Fitting a nanobody to a bacterial EAL domain-containing protein

A surface that mixes oily side chains with charged ones poses a chemical problem: a binder must cover the first kind without stranding the second away from water. This mostly helical site on a bacterial EAL domain-containing protein is such a surface, with leucines, valines and aromatic rings set among lysine, arginine and glutamate.

The target sequence: MQIKVEVSDELAMRLSSLQEQLPQILELGLREWSADVQSGFSGLADVLEFLANLPTPEEILALKPSEALQQHINNLLEKNRTVGLTPEEERSWQQYEYVEHLVRVAKAKALLKLKEAKE

The starting nanobody: EVQLVESGGRLVRTGGSLRLSCAASGDTRSIVGLGWFRQAPGKEREVVAEIYNVGGATWHADFVKGRFTISRDNAKNTVYLQMNSLKPEDTAVYYCAALTLTRSFELELHWGQGTQVTVSS

Predicted complex (target, then binder):
């Protein structure tokens, strides 16, 4: 299947010697683009790294789970209502509860800082 | 779900004191902070005081500083507003509010039914 796109003259020149590699280049680019559009955090490590970057209060208030993590949590909630969680799923749920608590505290501190700045 | 029930609103004279209470129930672990708002007839609802779930830190609007104090009893999930040196302009319906964090990590505001405070000359 062929796809046609308009690109700048600069990009076209850079790609002219890479035509055989173009499918692989596009696949790598799609992986990078997909990682970039996956907003939100995916677990505890992501939240800790985010906080270590010393975010502004506004950035903390915008923090949210990734769509994939949200789906996983929703699935755990449904399974817990019906058949119950496995020991591995119970550990995963406990990690999520720790992340939820951490983010709750962080957002509370962010709100307080924003109130104090307005004084 | 979080439910809030206010109490303590009544008629008092200028210069008097009054203490409002707000009992929180339900999913109280989701609470980020609690606050008191007020709405006088024909006016927009305005924030009076807030207390956050981090060390009990508080914030008070300038028009009530030195007169009103927000406090919390964590064991009872109850927030209070101590109101001193009341003025006729403090006449309003006072609402308790809870700011909660959803499972999608969005902040939501929940309201109680309100309690009437009337300050007479």
């Amino acid at each position: 299947m062929q796809i046609k796109v308009e690109v700048s003259d600069e990009l076209a020149m850079r790609l002219s010697s890479l035509q055989e590699q173009l499918p692989q280049i596009l696949e790598l680019g799609l992986r990078e683009w997909s990682a970039d559009v996956q907003s939100g955090f995916s677990g505890l490590a992501d939240v800790l790294e985010f906080l270590a970057n010393l975010p502004t209060p506004e950035e903390i208030l915008a923090l949210k789970p990734s769509e994939a993590l949200q789906q996983h949590i929703n699935n755990l909630l449904e399974k817990n209502r019906t058949v119950g969680l496995t020991p591995e799923e119970e550990r995963s749920w406990q990690q999520y509860e720790y992340v939820e608590h951490l983010v709750r505290v962080a957002k509370a501190k962010a709100l307080l800082k924003l109130k104090e700045a307005k004084e | 779900e979080v439910q809030l029930v206010e109490s303590g609103g009544r008629l008092v004279r200028t210069g008097g004191s009054l203490r409002l209470s707000c009992a929180a129930s339900g999913d109280t672990r989701s609470i980020v902070g609690l606050g008191w708002f007020r709405q006088a007839p024909g006016k927009e609802r305005e924030v009076v005081a807030e207390i956050y779930n981090v060390g009990g830190a508080t914030w008070h609007a300038d028009f009530v500083k030195g007169r009103f104090t927000i406090s919390r009893d964590n064991a009872k999930n109850t927030v209070y507003l101590q109101m001193n040196s009341l003025k006729p302009e403090d006449t309003a319906v006072y609402y308790c509010a809870a700011l909660t964090l959803t499972r999608s990590f969005e902040l939501e505001l929940h309201w109680g039914q309100g309690t009437q405070v009337t300050v007479s000359s």

All structures here are modelled, and all binding effects are computed from them rather than measured. Numbering is sequential along each chain and follows no antibody scheme. Each design is built on, and compared with, the best so far, called the template.

1. The first design makes three mutations: S to T at position 30 and L to M at position 34 in CDR1, and L to E at position 109 in CDR3. S30 grazes target R104, and neither leucine has a lasting contact. Scored against the target, the variant shows a predicted gain in affinity and becomes the template. The new residues touch no more than the old, although binder W59 now rests against target E119. Any benefit is probably indirect, and no single mutation can be credited.

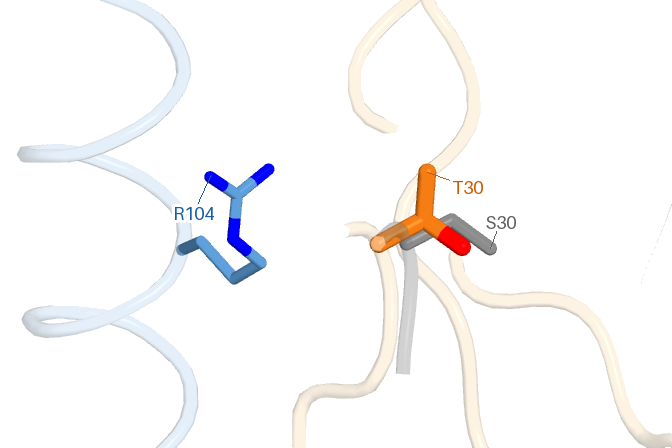
S to T at position 30 near target R104, with the old side chain gray, the new one orange and the target blue. In every panel, a dashed line is a polar contact in that particular model; the text goes by what most predictions agree on, which may be fewer bonds.

2. Next comes S to L at position 104, where the CDR3 serine brushes target K64, P65 and Q70. The predicted effect on affinity is detrimental. Leucine settles against Q70 and some packing appears elsewhere, but binder K65 loses its salt bridge to target E119 and binder L107 leaves target L111. The extra bulk may shift how the nanobody sits.

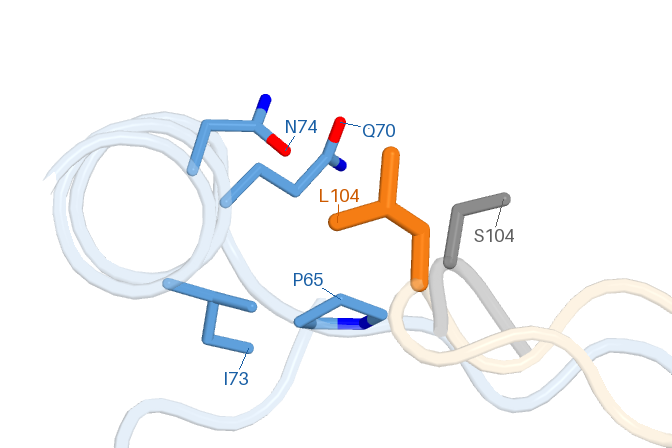
S to L at position 104, with target P65, Q70, I73 and N74.

3. The same lightly engaged serine is changed again, S to D at position 104. If this mutation is introduced, binding is expected to suffer. Aspartate skims the same target residues, while binder R103 loses its packing on target W93 and its backbone hydrogen bond to target Y96. Taken with leucine, this suggests that a small, uncharged residue suits the loop here.

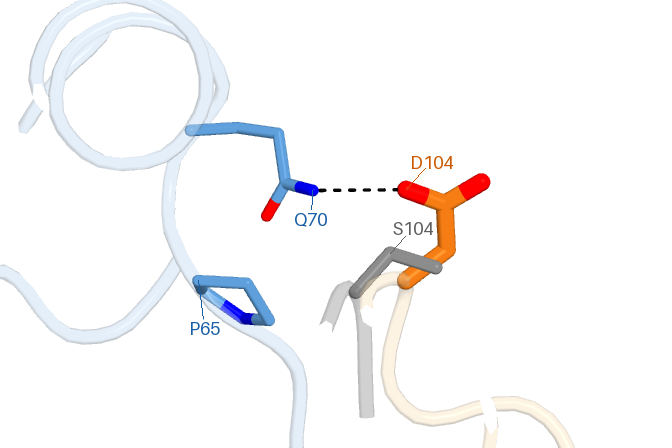
S to D at position 104, with target P65 and Q70.

4. In CDR2, E to Q at position 50 replaces a glutamate that forms a salt bridge with target K115. Scoring predicts poorer binding. Glutamine hardly reaches the lysine, though binder A57 gains contact with target L112. Since the two side chains are similar in size, the missing charge is the likely cause.

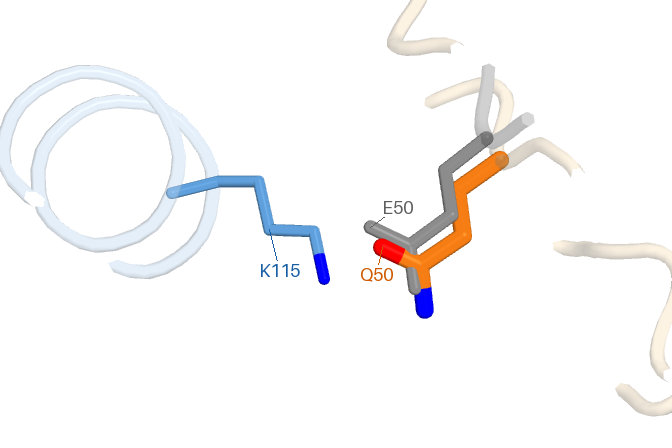
E to Q at position 50, with target K115.

5. W to D at position 59 removes a CDR2 ring that lies against target K115 and E119 and hydrogen-bonds to the latter. The computed verdict is a large loss of affinity. No reliable pose emerges, so the new contacts are unknown. Aspartate presumably cannot cover these long side chains as tryptophan does, and it may repel E119.

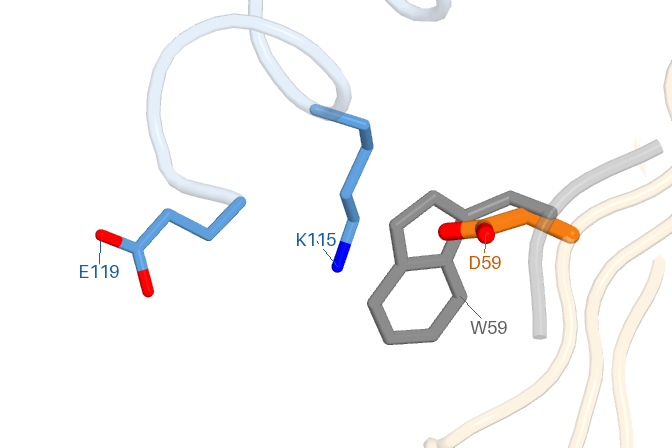
W to D at position 59, with target K115 and E119.

6. V to I at position 32 adds one carbon to a CDR1 residue seated on target R104 and A108. This variant shows a large predicted drop in affinity. Isoleucine keeps R104 but trades A108 for target L111, which binder L107 no longer touches. The salt bridge from binder K65 to target E119 also goes. The space seems too tight to take a larger residue without disturbing its neighbors.

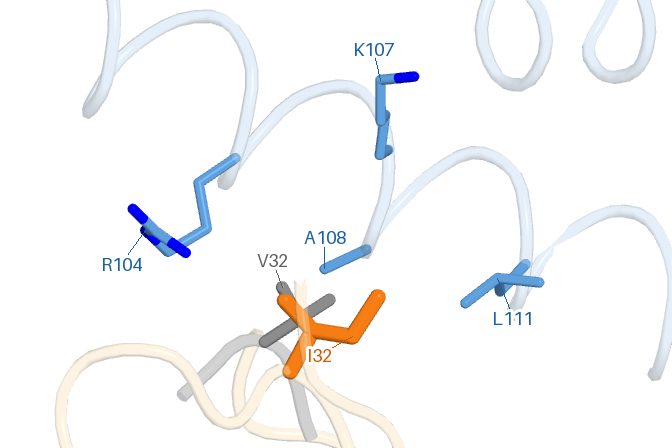
V to I at position 32, with target R104, K107, A108 and L111.

7. Three CDR3 mutations come together: S to D at position 104, F to V at position 105 and L to F at position 107. The serine makes only glancing contacts, and the leucine leans on target L111. F105 nestles among target F41, K64, P65, Y96, E100 and V103, with a backbone hydrogen bond to target K107. The expected effect on affinity is strongly detrimental. The complex cannot be modelled with confidence. Losing so well surrounded a ring is a plausible cause, but this design does not isolate it.

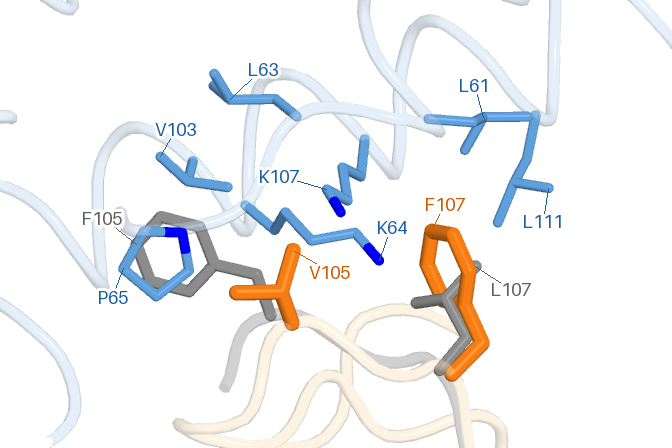
F to V at position 105 and L to F at position 107, laid onto the template's pose near target L61, P65, V103, K107 and L111.

8. V to D at position 32 puts a charge where valine meets target R104 and A108. With this mutation, binding is predicted to be severely impaired. There is no trustworthy pose to inspect. Although a nearby arginine might seem to invite an acid, the position probably needs a snug nonpolar contact, and burying a carboxylate is costly.

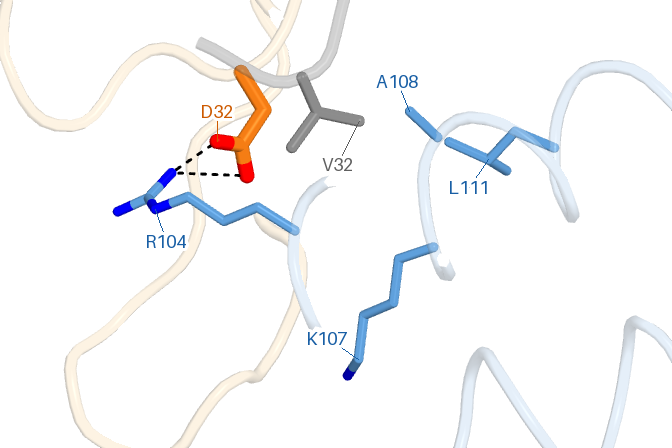
V to D at position 32, with target R104, K107, A108 and L111.

9. E to G at position 106 removes a CDR3 side chain that has no stable target contact. Scoring predicts better binding, and this design becomes the template. Glycine makes no lasting contact either, but binder L101 now reaches target E100, and binder F105 exchanges target K64 for V99. Glycine's backbone freedom may help the loop seat these neighbors.

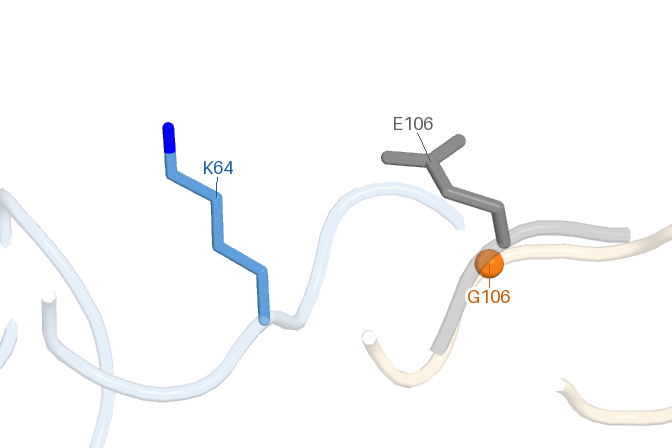
E to G at position 106, with target K64.

10. F to W at position 105 enlarges the ring that now contacts target F41, P65, V99, E100 and V103. The computed verdict is a large gain in affinity, and the mutation joins the template. On the target, tryptophan keeps P65, V99, V103 and the backbone hydrogen bond to K107, gives up F41 and E100, and adds V47, L63, K64, L69 and Y96. It also hydrogen-bonds to Y96. The indole appears to fill a largely hydrophobic pocket more completely, while offering a donor that phenylalanine lacks.

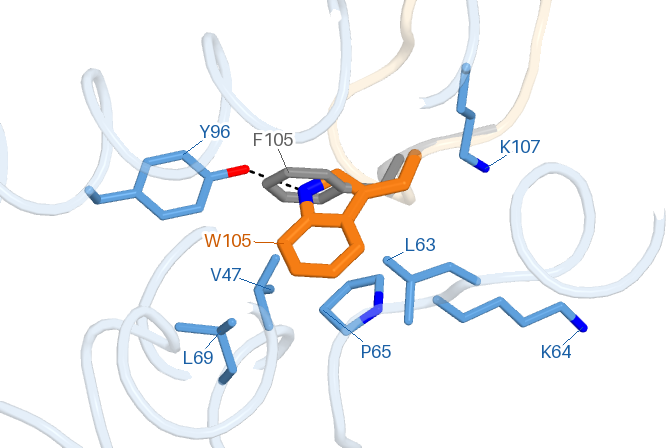
F to W at position 105, with target V47, L63, K64, P65, L69, Y96 and K107.

11. This design combines V to I at position 32, S to I at position 104 and L to T at position 107. On the target, the valine contacts R104 and A108, the serine skims K64, P65 and Q70, and the leucine covers L111. The variant shows a large predicted loss in affinity. I32 holds only target A108, I104 presses on target Q70, and T107 has no steady partner. Binder R103 moves its backbone hydrogen bond from target Q70 to Y96. Crowding and lost nonpolar contact may both contribute.

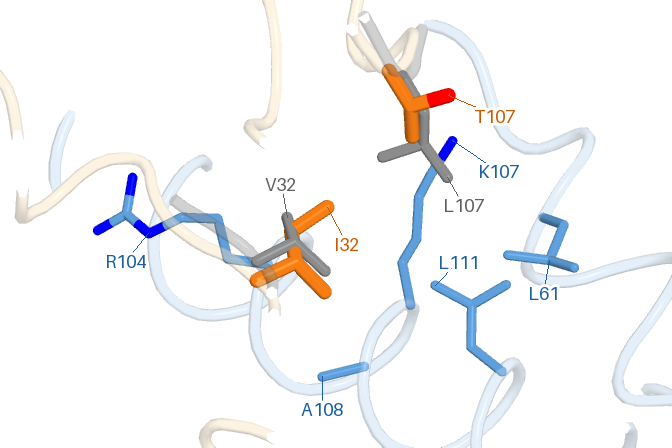
V to I at position 32 and L to T at position 107, with target L61, R104, K107, A108 and L111.

12. Here the mutations are N to S at position 53, R to P at position 103 and G to K at position 106. N53 in CDR2 grazes target A108, and G106 has no regular partner. R103 lies on target L77 and W93, with a salt bridge to E100 and a backbone hydrogen bond to Q70. The predicted effect on affinity is unfavorable. Proline retains L77 and Q70 but loses W93 and E100, while the other two positions gain no contacts. Those losses, or a stiffer loop, could account for the result.

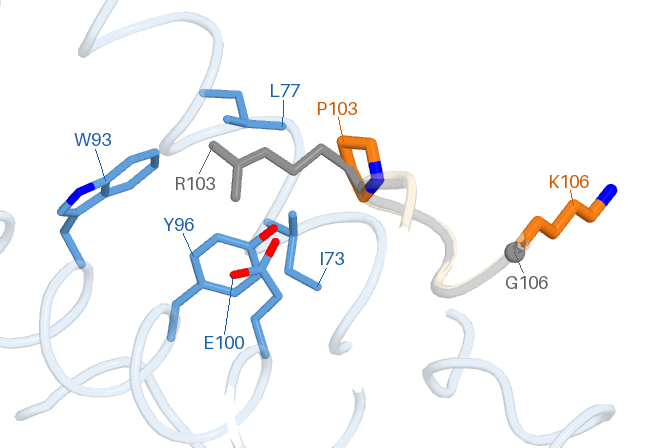
R to P at position 103 and G to K at position 106, with target I73, L77, W93, Y96 and E100.

13. V to I at position 32 and R to P at position 103 now accompany Y to F at position 52. The valine and arginine have the contacts just described, and the CDR2 tyrosine rests on target L111 and L112. If all three are introduced, binding is expected to weaken. F52 keeps both leucines, but I32 touches only target R104, and P103 only target L77. The contacts do not explain why the penalty is milder than for I32 alone on an earlier template.

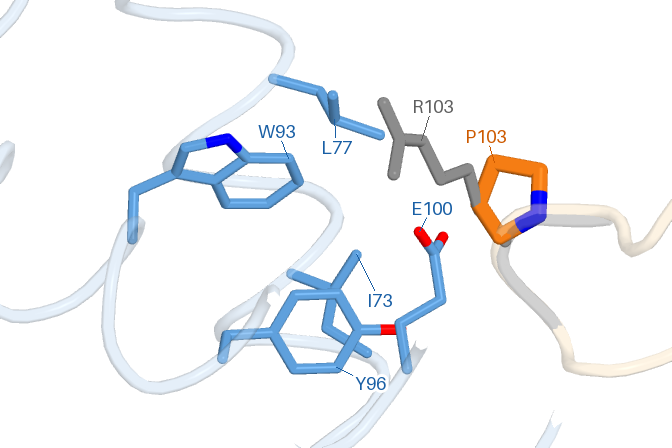
R to P at position 103, with target I73, L77, W93, Y96 and E100.

14. V to L at position 54 lengthens a CDR2 side chain lying against target A108 and K109. Scoring predicts essentially unchanged binding, so the template keeps valine. Leucine meets the same two residues, which suggests spare room but little more to gain from it.

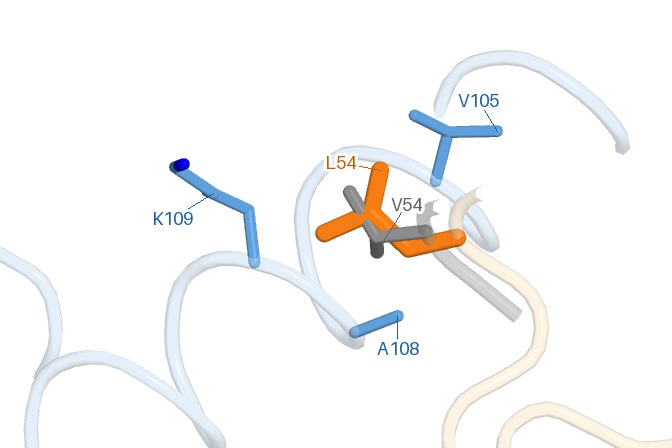
V to L at position 54, with target V105, A108 and K109.

15. V to L at position 54 returns with T to V at position 58 and W to V at position 105. V54 contacts target A108 and K109, T58 in CDR2 brushes target L112, and W105 occupies the pocket. The computed verdict is a steep loss of affinity. No dependable pose is found. Emptying the pocket is the likeliest reason, since L54 alone is neutral, although the mutation at position 58 may contribute.

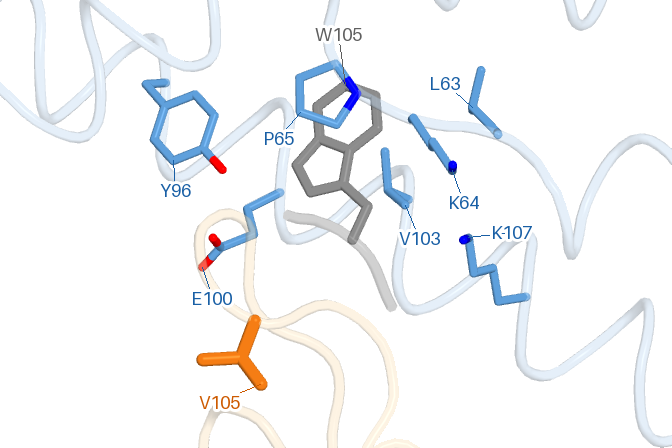
W to V at position 105, laid onto the template's pose near target L63, P65, Y96, V103 and K107.

16. R to K at position 29 alters a CDR1 residue joined to target R104 by a backbone hydrogen bond. The variant shows no real change in predicted affinity, and the template stands. Lysine preserves both the bond and the positive charge, which probably makes the two interchangeable.

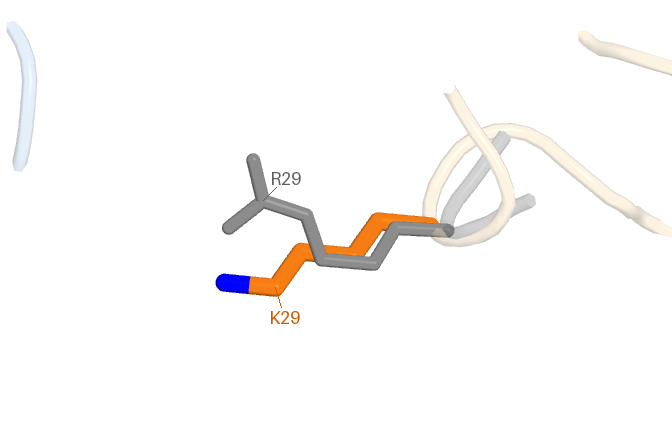
R to K at position 29, with no target residue close enough to draw.

17. Y to S at position 52 removes the ring that spans target L111 and L112. The expected effect on affinity is strongly detrimental. Serine reaches only L112, and a new contact between binder V54 and target V105 evidently does not compensate. A small polar residue probably leaves the leucine pair poorly covered.

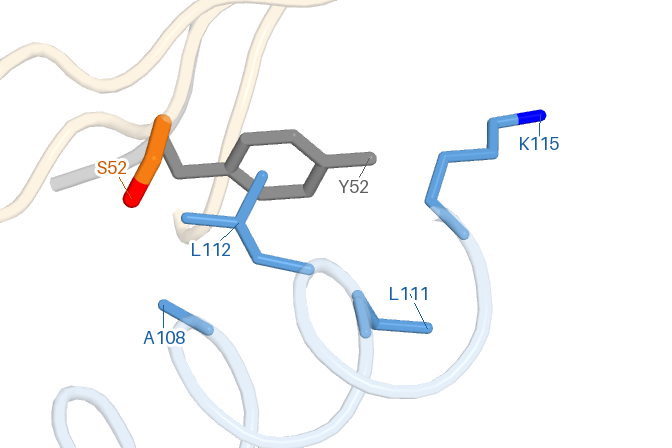
Y to S at position 52, with target A108, L111, L112 and K115.

The best design overall is design 10, which carries T30, M34, W105, G106 and E109. It is predicted to bind far better than the starting nanobody, and its interface is modelled with confidence.

Its sequence: EVQLVESGGRLVRTGGSLRLSCAASGDTRTIVGMGWFRQAPGKEREVVAEIYNVGGATWHADFVKGRFTISRDNAKNTVYLQMNSLKPEDTAVYYCAALTLTRSWGLEEHWGQGTQVTVSS

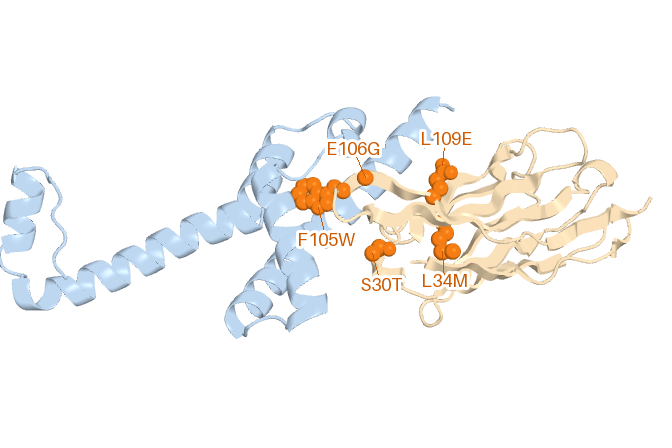
The final complex, with the target pale blue, the nanobody pale orange and the side chains that differ from the start as orange spheres.

Against this target, the predictions favor tryptophan at binder position 105, filling the pocket and hydrogen-bonding to target Y96. Around it, they prefer small S104 and flexible G106. Binder R103, which joins target L77, W93 and E100, and binder L107, on target L111, also look worth keeping, though both are changed only in combinations. Along the target helix from R104 to K115, the predictions favor a binder with a valine-sized nonpolar residue at 32, aromatic rings at 52 and 59, and an acid at 50. Positions 29 and 54 tolerate the conservative swaps tried. The changes to avoid, by these predictions, are added bulk or negative charge at 32 or 104, loss of the charge at 50, and small residues in place of the interface rings.